The target is a DNA alkylation repair protein from Bacillaceae.

Target sequence: MNSYIQELVNVYSKHTDVEYAEWSKKYLRNQFEFLGIRSPIRRTLTKQFMKEHGLPTESNRKDIILMLWDLPEREYQKAALDILEKEKKNLCAEDMPWLVNLIVSK

Starting antibody Fv, with its heavy chain (HC) and light chain (LC) each numbered sequentially: VH: QVQLVQSGAEVKKPGASVKVSCETSGYNSVALFFSWVRQAPGHGLEWMGWIDRLYEKTNYAQKLQGRVTMTTDTSTSTAYMELRSLRSDDTAVYYCARRRPGGRDLAYWGQGTLVTVSS VL: DIQMTQSPSSVSASVGDRVTITCRASQGISSYLAWFQHKPGKAPKLLIYAAINLESGVPSRFSGSGSGTDFTLTISSLQPEDFATYYCQQSYSSRWTFGQGTRLEIK

The two are predicted to dock like this:
Amino acid sequence: MNSYIQELVNVYSKHTDVEYAEWSKKYLRNQFEFLGIRSPIRRTLTKQFMKEHGLPTESNRKDIILMLWDLPEREYQKAALDILEKEKKNLCAEDMPWLVNLIVSK
Amino acid sequence: QVQLVQSGAEVKKPGASVKVSCETSGYNSVALFFSWVRQAPGHGLEWMGWIDRLYEKTNYAQKLQGRVTMTTDTSTSTAYMELRSLRSDDTAVYYCARRRPGGRDLAYWGQGTLVTVSS
Amino acid sequence: DIQMTQSPSSVSASVGDRVTITCRASQGISSYLAWFQHKPGKAPKLLIYAAINLESGVPSRFSGSGSGTDFTLTISSLQPEDFATYYCQQSYSSRWTFGQGTRLEIK
């Protein structure tokens, strides 16, 4: 298992709020699963995580994003988008097909 | 689109083992979670178990404990289900499945693999 | 394990009929309930997830309702392609279970 993902999951799992997760799920009519991390907290955790662990390498970037996208909880897809935003300049034409496929899946 | 392609039909004798493969592809060929479901002739769907590669866990149906093993390759693009000590009532179509995006429910299914156990 | 009991076991109906299938869980499962359609020779098809949500590409004549222990799948106007067996399935506990199935037959 990729250690970058394991560590991100470990960070997020320590800040879950079951009650907020259930509220978020009901608010969106059960369309998504949630960990229950409020957006300001989630953004701060993700920013700190990227500062401490860096961004994915070119060799593992795609796999890390695809793994986050495969997870049920919505916060992980938001983390994938945060990482992609920071890596915007490092993406190339070869990334466009899989990125497009990912976007249209949700 | 996600596709799951399973290995071909198998005929086994009682007491043997079978290992069915399930390869996933499409928009996201990385799958951290697979479930297996079977249907014996004249019976309903029976959940067999799941494998969760994120948490390094498996869970199996109670009646299959000790006889079933679910694994994935290191890329998590292929899942395997091995059933040991086969009996005639293990004759069934075996399906692998993946979760829908953003959920826990099985939206993507393989084509099924017929396993026939006969003397 | 959580037992899922479907009613009826079979139903005979005509095209255009409204059909209702129920599913009862042996304990509370919140909204962790899915409905599947299964036809011979085909893989099961997800119809409803999280008790109430229609899966993409599934006709709007299908709907789900309920939470807790009692759930319902409704087909508002039966079509020829809807003759199949229908299953509910809980994903609330670590060991998942299917209902025994409801066979929908043409009258």

All structures and outcomes here are model predictions, and none comes from an experiment.

## Step 1

What does HC N28G/V30T with LC S31G do to the starting design, our first parent? The variant scores far below it and has no reliable pose. In the parent, HC N28 hydrogen-bonds to the backbone of target L66, HC V30 rests on target L66 and M67, and LC S31 grazes target N30. Glycine's flexibility and threonine's polarity may suit that hydrophobic patch poorly.

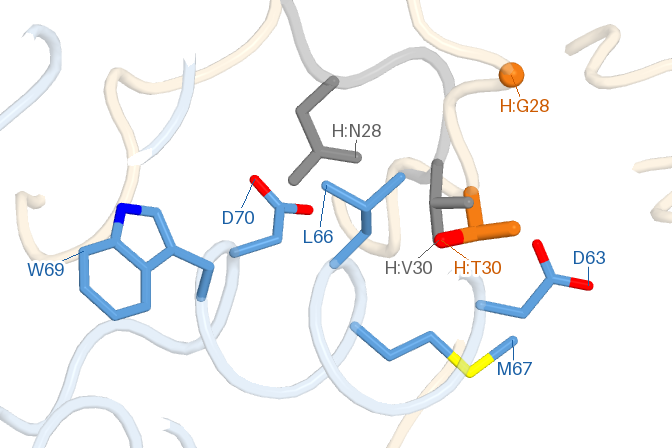
HC N28G/V30T near target L66 and M67, with old side chains gray, new ones orange and target residues blue. In every panel, a dashed line is a polar contact in that particular model; a bond that most other predictions lack is treated as absent in the text.

## Step 2

What if HC N28G is paired with HC R100D? Predicted binding is much weaker, and the antibody's placement is uncertain. HC R100 donates a hydrogen bond to the backbone of target Q31, which an aspartate side chain cannot do, so both mutations may remove an anchor.

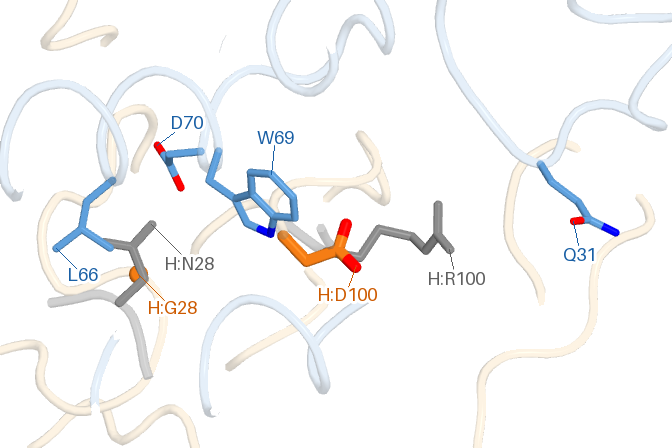
HC N28G/R100D overlaid on the parent's pose, near target Q31 and L66.

## Step 3

How does HC A31R/L54W with LC S31K fare? It ranks far worse, with no dependable structure to inspect. The parent's HC L54 lies against target V9 and L71, while HC A31 and LC S31 only brush the target. All three replacements are larger, so crowding is plausible.

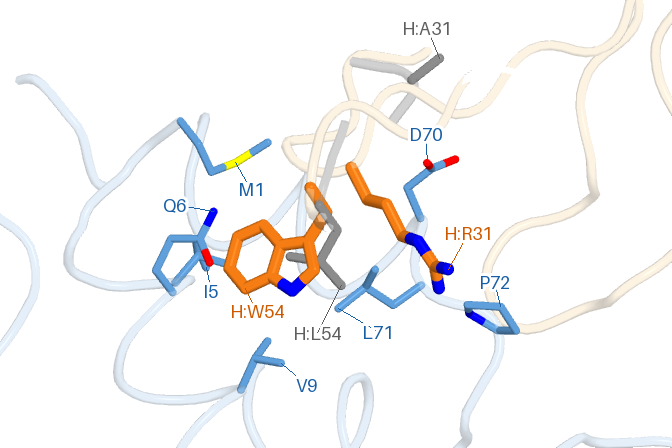
HC A31R/L54W overlaid on the parent's pose, near target V9, D70 and L71.

## Step 4

What follows from HC N28E/V30N with LC Y49F? The set is predicted to be severely damaging, and no clear pose emerges. HC E28 would bring negative charge near target D70, and HC N30 would put an amide against hydrophobic residues. LC Y49, which leans on target Q31, also loses its hydroxyl, so the cause remains open.

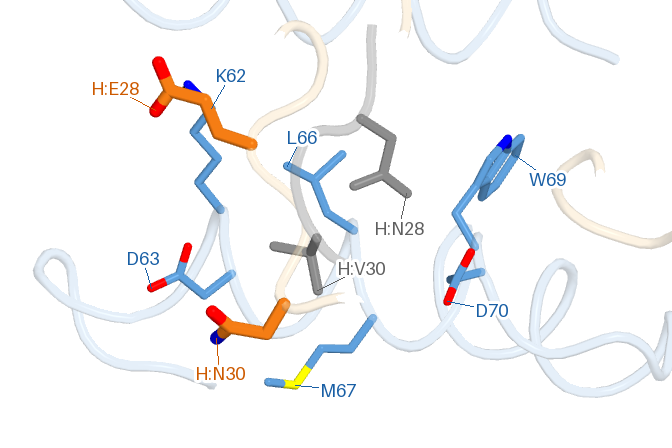
HC N28E/V30N near target D63, L66, M67 and D70.

## Step 5

Does shifting a positive charge through HC R104N and LC S31R matter? It is expected to reduce affinity sharply. The long HC R104 lies against target E33, which asparagine may not reach, but without a trustworthy pose the new LC arginine is equally suspect.

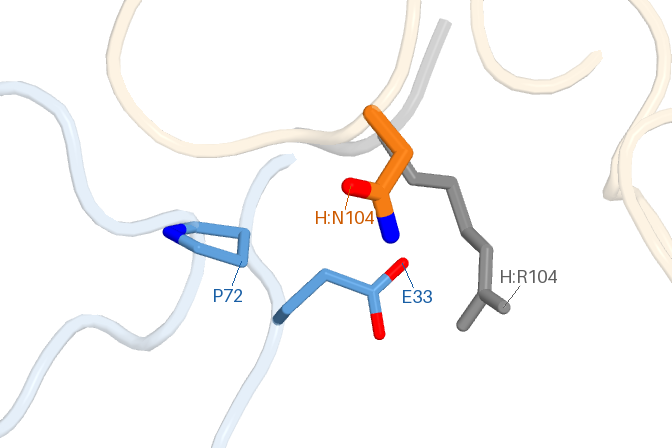
HC R104N near target E33 and P72.

## Step 6

What about HC N28F/P101G with LC S91T? The variant ranks worse. HC F28 trades the hydrogen bond to target L66 for packing against target L66, N101, L102 and S105, and new hydrogen bonds form elsewhere. However, HC R99 loses its salt bridge to target D70, perhaps because glycine loosens the loop. LC position 91 makes no lasting contact either way.

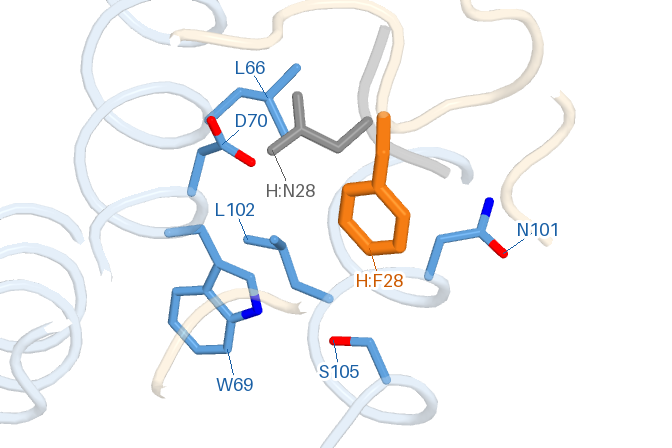
HC N28F near target L66, N101, L102 and S105.

## Step 7

How do the polar mutations HC V30T/G102N compare with the parent? They score far below it and leave the binding mode unresolved. HC G102 skims target residues including L71, P72 and Q77, where asparagine may not fit. HC V30T also appeared in step 1 and could contribute.

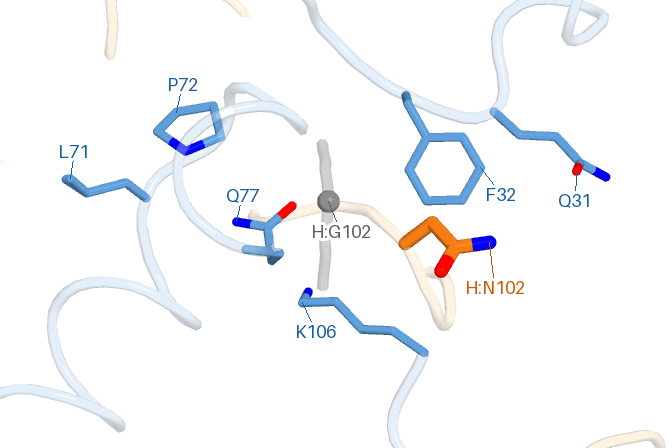
HC G102N near target L71, P72 and Q77.

## Step 8

What happens with HC L54F/P101G/G103R? Predicted binding is far weaker, with no settled pose. As in step 3, an aromatic ring may crowd target V9 and L71, although the two CDR-H3 mutations could instead distort their loop.

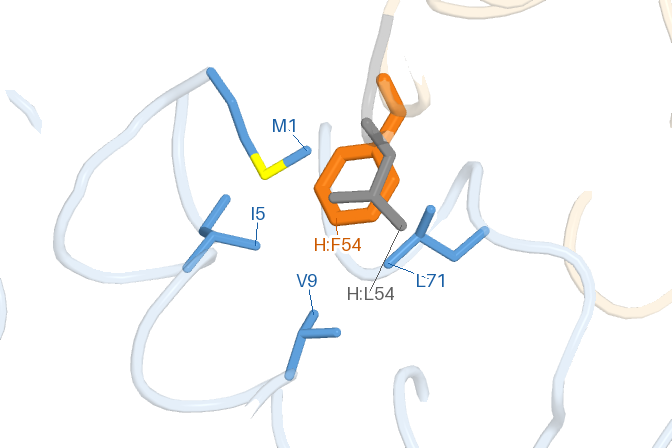
HC L54F near target M1, I5, V9 and L71.

## Step 9

How does HC N28F/R104K with LC A50S do? It scores above the starting design and becomes the parent. HC F28 spreads over target L66, N101, L102 and S105, HC K104 touches target P72 as well as E33, and LC S50 adds a hydrogen bond to the backbone of target N30. The backbone of HC G102 now pairs with those of target W69 and D70.

HC R99 loses its hydrogen bond to the backbone of target D70 but, unlike in step 6, keeps the salt bridge. The phenylalanine packs alike in both steps, so its companion mutations probably make the difference.

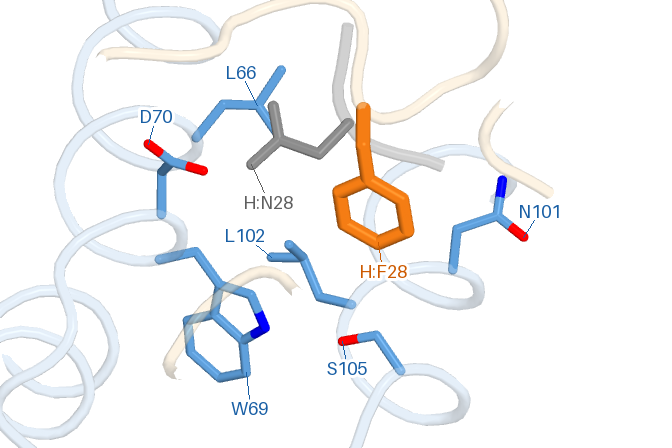
HC N28F near target L66, W69, L102 and S105.

## Step 10

What does HC Y27K with LC N53F do to this parent? It is predicted to be highly damaging, and the complex cannot be placed reliably. HC Y27 now sits on target P97, W98 and N101, where lysine may be a poor substitute for a ring. Phenylalanine also cannot reproduce the hydrogen bonds from LC N53 to the backbone of target R29 and N30.

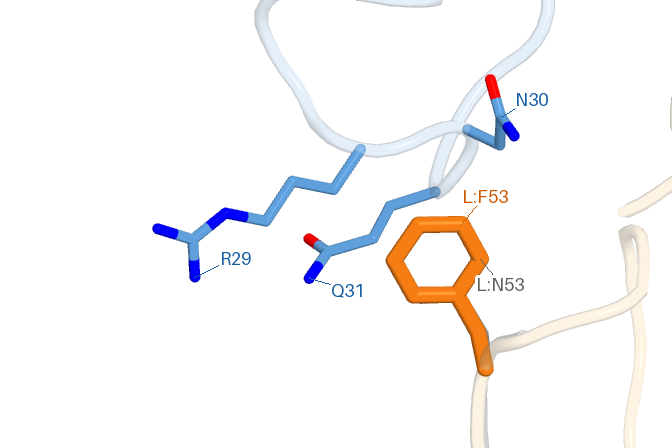
LC N53F overlaid on the parent's pose, near target R29, N30 and Q31.

## Step 11

How does CDR-H3 take HC P101N/G102M? The variant ranks worse. HC M102 reaches target Q77 and K106, but the backbone pairing with target W69 and D70 disappears. HC N101 loses proline's packing on target W69 and its backbone hydrogen bond to target K106. The added packing apparently fails to repay these losses.

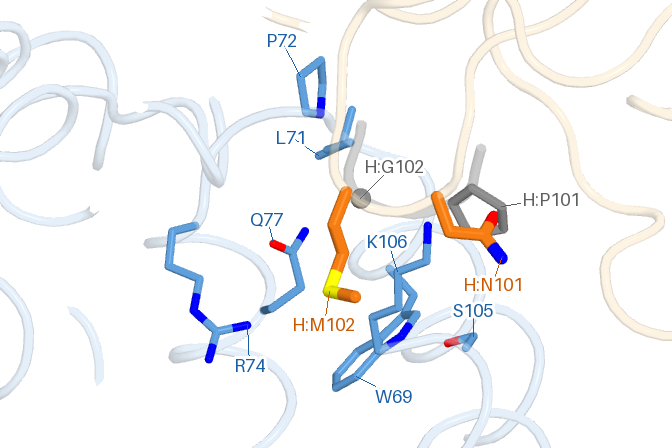
HC P101N/G102M near target W69, Q77, S105 and K106.

## Step 12

What comes of the smaller residues in HC L54V/P101G? They are expected to reduce affinity. HC L54 spans target M1, V9 and L71, whereas valine reaches only L71, and HC G101 has no ring to set against target W69. HC E56 picks up target M1, seemingly without compensating.

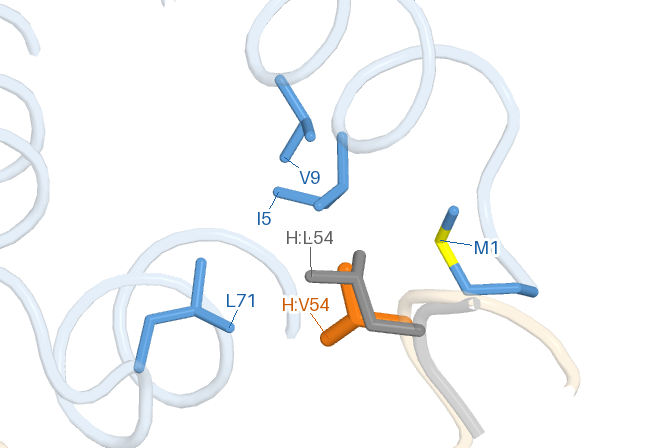
HC L54V near target M1, I5, V9 and L71.

## Step 13

Where does HC Y27H/R99Q land? It scores far below the parent and yields no credible pose. Neutral glutamine cannot keep the salt bridge to target D70, and histidine offers target W98 a smaller, more polar ring. Either could be responsible.

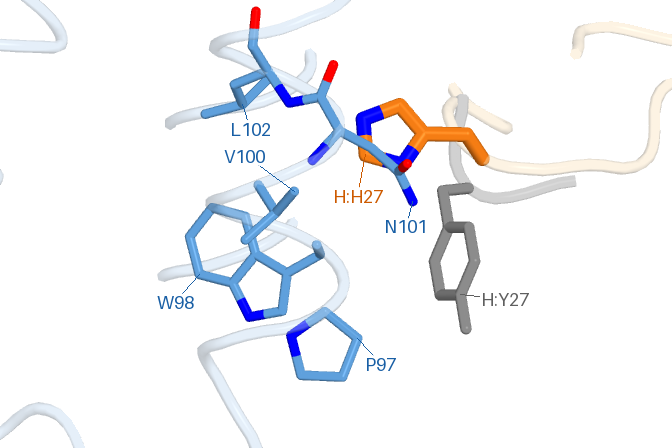
HC Y27H overlaid on the parent's pose, near target P97, W98 and N101.

## Step 14

What is the effect of HC G102S with LC Y32I? Predicted binding is weaker. HC S102 hydrogen-bonds to target W69 and touches target Q77, but the loop's backbone bonds to target D70 and K106 are gone. LC I32 also lacks the hydroxyl that bonded to target K25, so the cost may come from either chain.

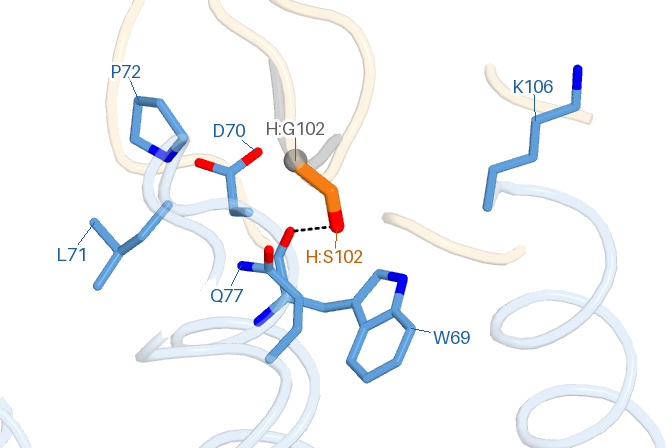
HC G102S near target W69, D70, Q77 and K106.

## Step 15

And HC Y27F/Y55R? This pair ranks better and becomes the parent. Without the hydroxyl, HC F27 leaves target P97 for L66 and L102 while keeping W98 and N101. HC R55 only brushes target V9, where tyrosine packed, but neighboring HC L54 gains target I5 and Q6.

Better packing may outweigh the polar losses: the HC R99 salt bridge to target D70 and hydrogen bonds to target K25 and K106.

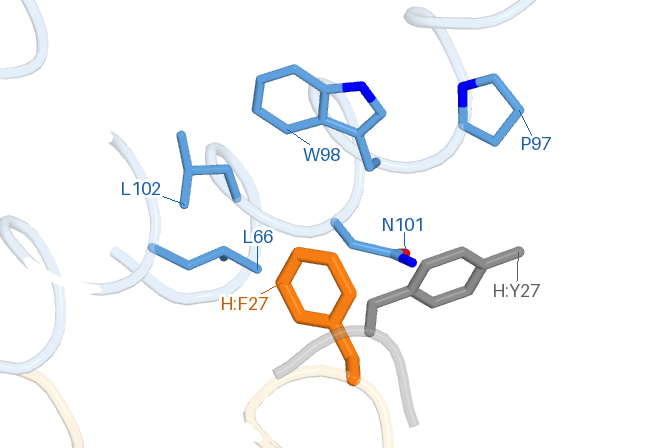
HC Y27F near target L66, W98, N101 and L102.

## Step 16

Does HC G103H with LC I52L change anything? The pair is predicted to be tolerated, ranking about level, and the parent stays. Both positions make only glancing contact before and after, which may explain the result. Elsewhere, HC P101 gains packing on target W69 while LC Y32 loses a hydrogen bond to target E33.

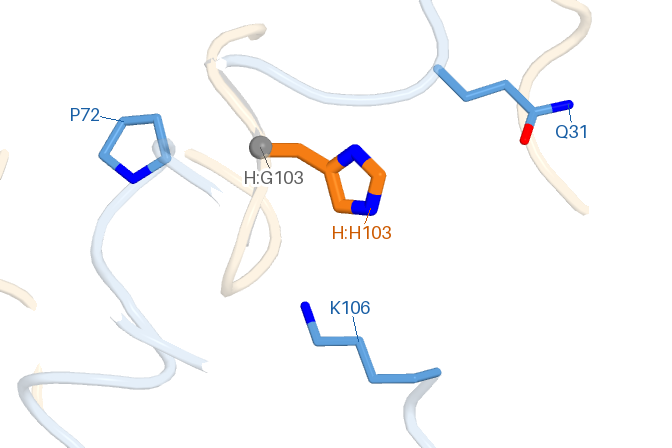
HC G103H near target Q31, P72 and K106.

## Step 17

What do the charges of HC V30K and LC Y32D bring? They are expected to enhance affinity, and both are kept. HC K30 exchanges valine's packing on target L66 and M67 for a salt bridge with target D63. LC D32 gives up tyrosine's hydrogen bond to target E33 and forms a salt bridge with target K25.

These pairings appear to outweigh two like-charge approaches, LC D32 near target E33 and HC K104 near target K25, though neither mutation is tested alone.

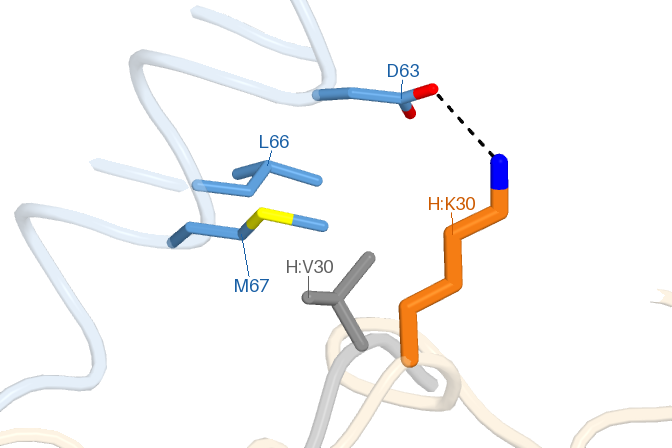
HC V30K near target D63, L66 and M67.

## The resulting design

The best design carries HC Y27F/N28F/V30K/Y55R/R104K and LC Y32D/A50S, from steps 9, 15 and 17, and ranks far better than the start.

Its sequence: VH: QVQLVQSGAEVKKPGASVKVSCETSGFFSKALFFSWVRQAPGHGLEWMGWIDRLREKTNYAQKLQGRVTMTTDTSTSTAYMELRSLRSDDTAVYYCARRRPGGKDLAYWGQGTLVTVSS VL: DIQMTQSPSSVSASVGDRVTITCRASQGISSDLAWFQHKPGKAPKLLIYSAINLESGVPSRFSGSGSGTDFTLTISSLQPEDFATYYCQQSYSSRWTFGQGTRLEIK

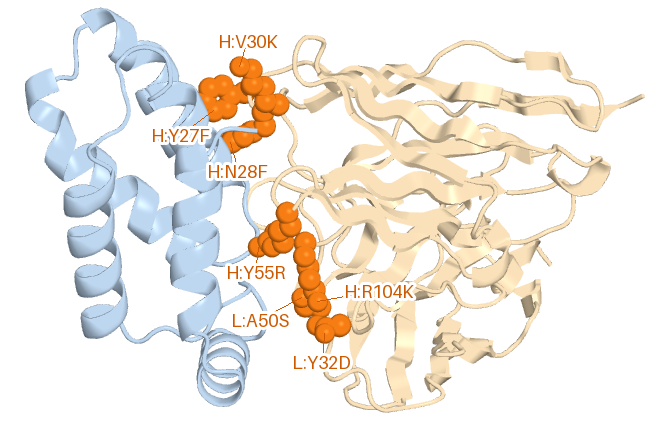
The final complex, with the target pale blue, the binder pale orange and side chains that differ from the start as orange spheres.

Because mutations always came in groups, preferences at single positions are inferences. The predictions favor phenylalanines at HC 27 and 28 over the patch around target L66 and L102, with leucine at HC 32 against target M67 and L71 and at HC 54 against target V9 and L71. They also favor complementary charges: HC K30 with target D63, HC R98 with target D70, and LC D32 with target K25. HC P101 and G102 appear to shape a loop that pairs with the backbone of target W69 and D70, while the small polar LC S50 and N53 hold the backbone around target N30.

The predictions disfavor combinations that put glycine or glutamate at HC 28, threonine or asparagine at HC 30, or an aromatic residue or valine at HC 54. The same holds for those that make HC 27 more polar or replace HC P101 or G102.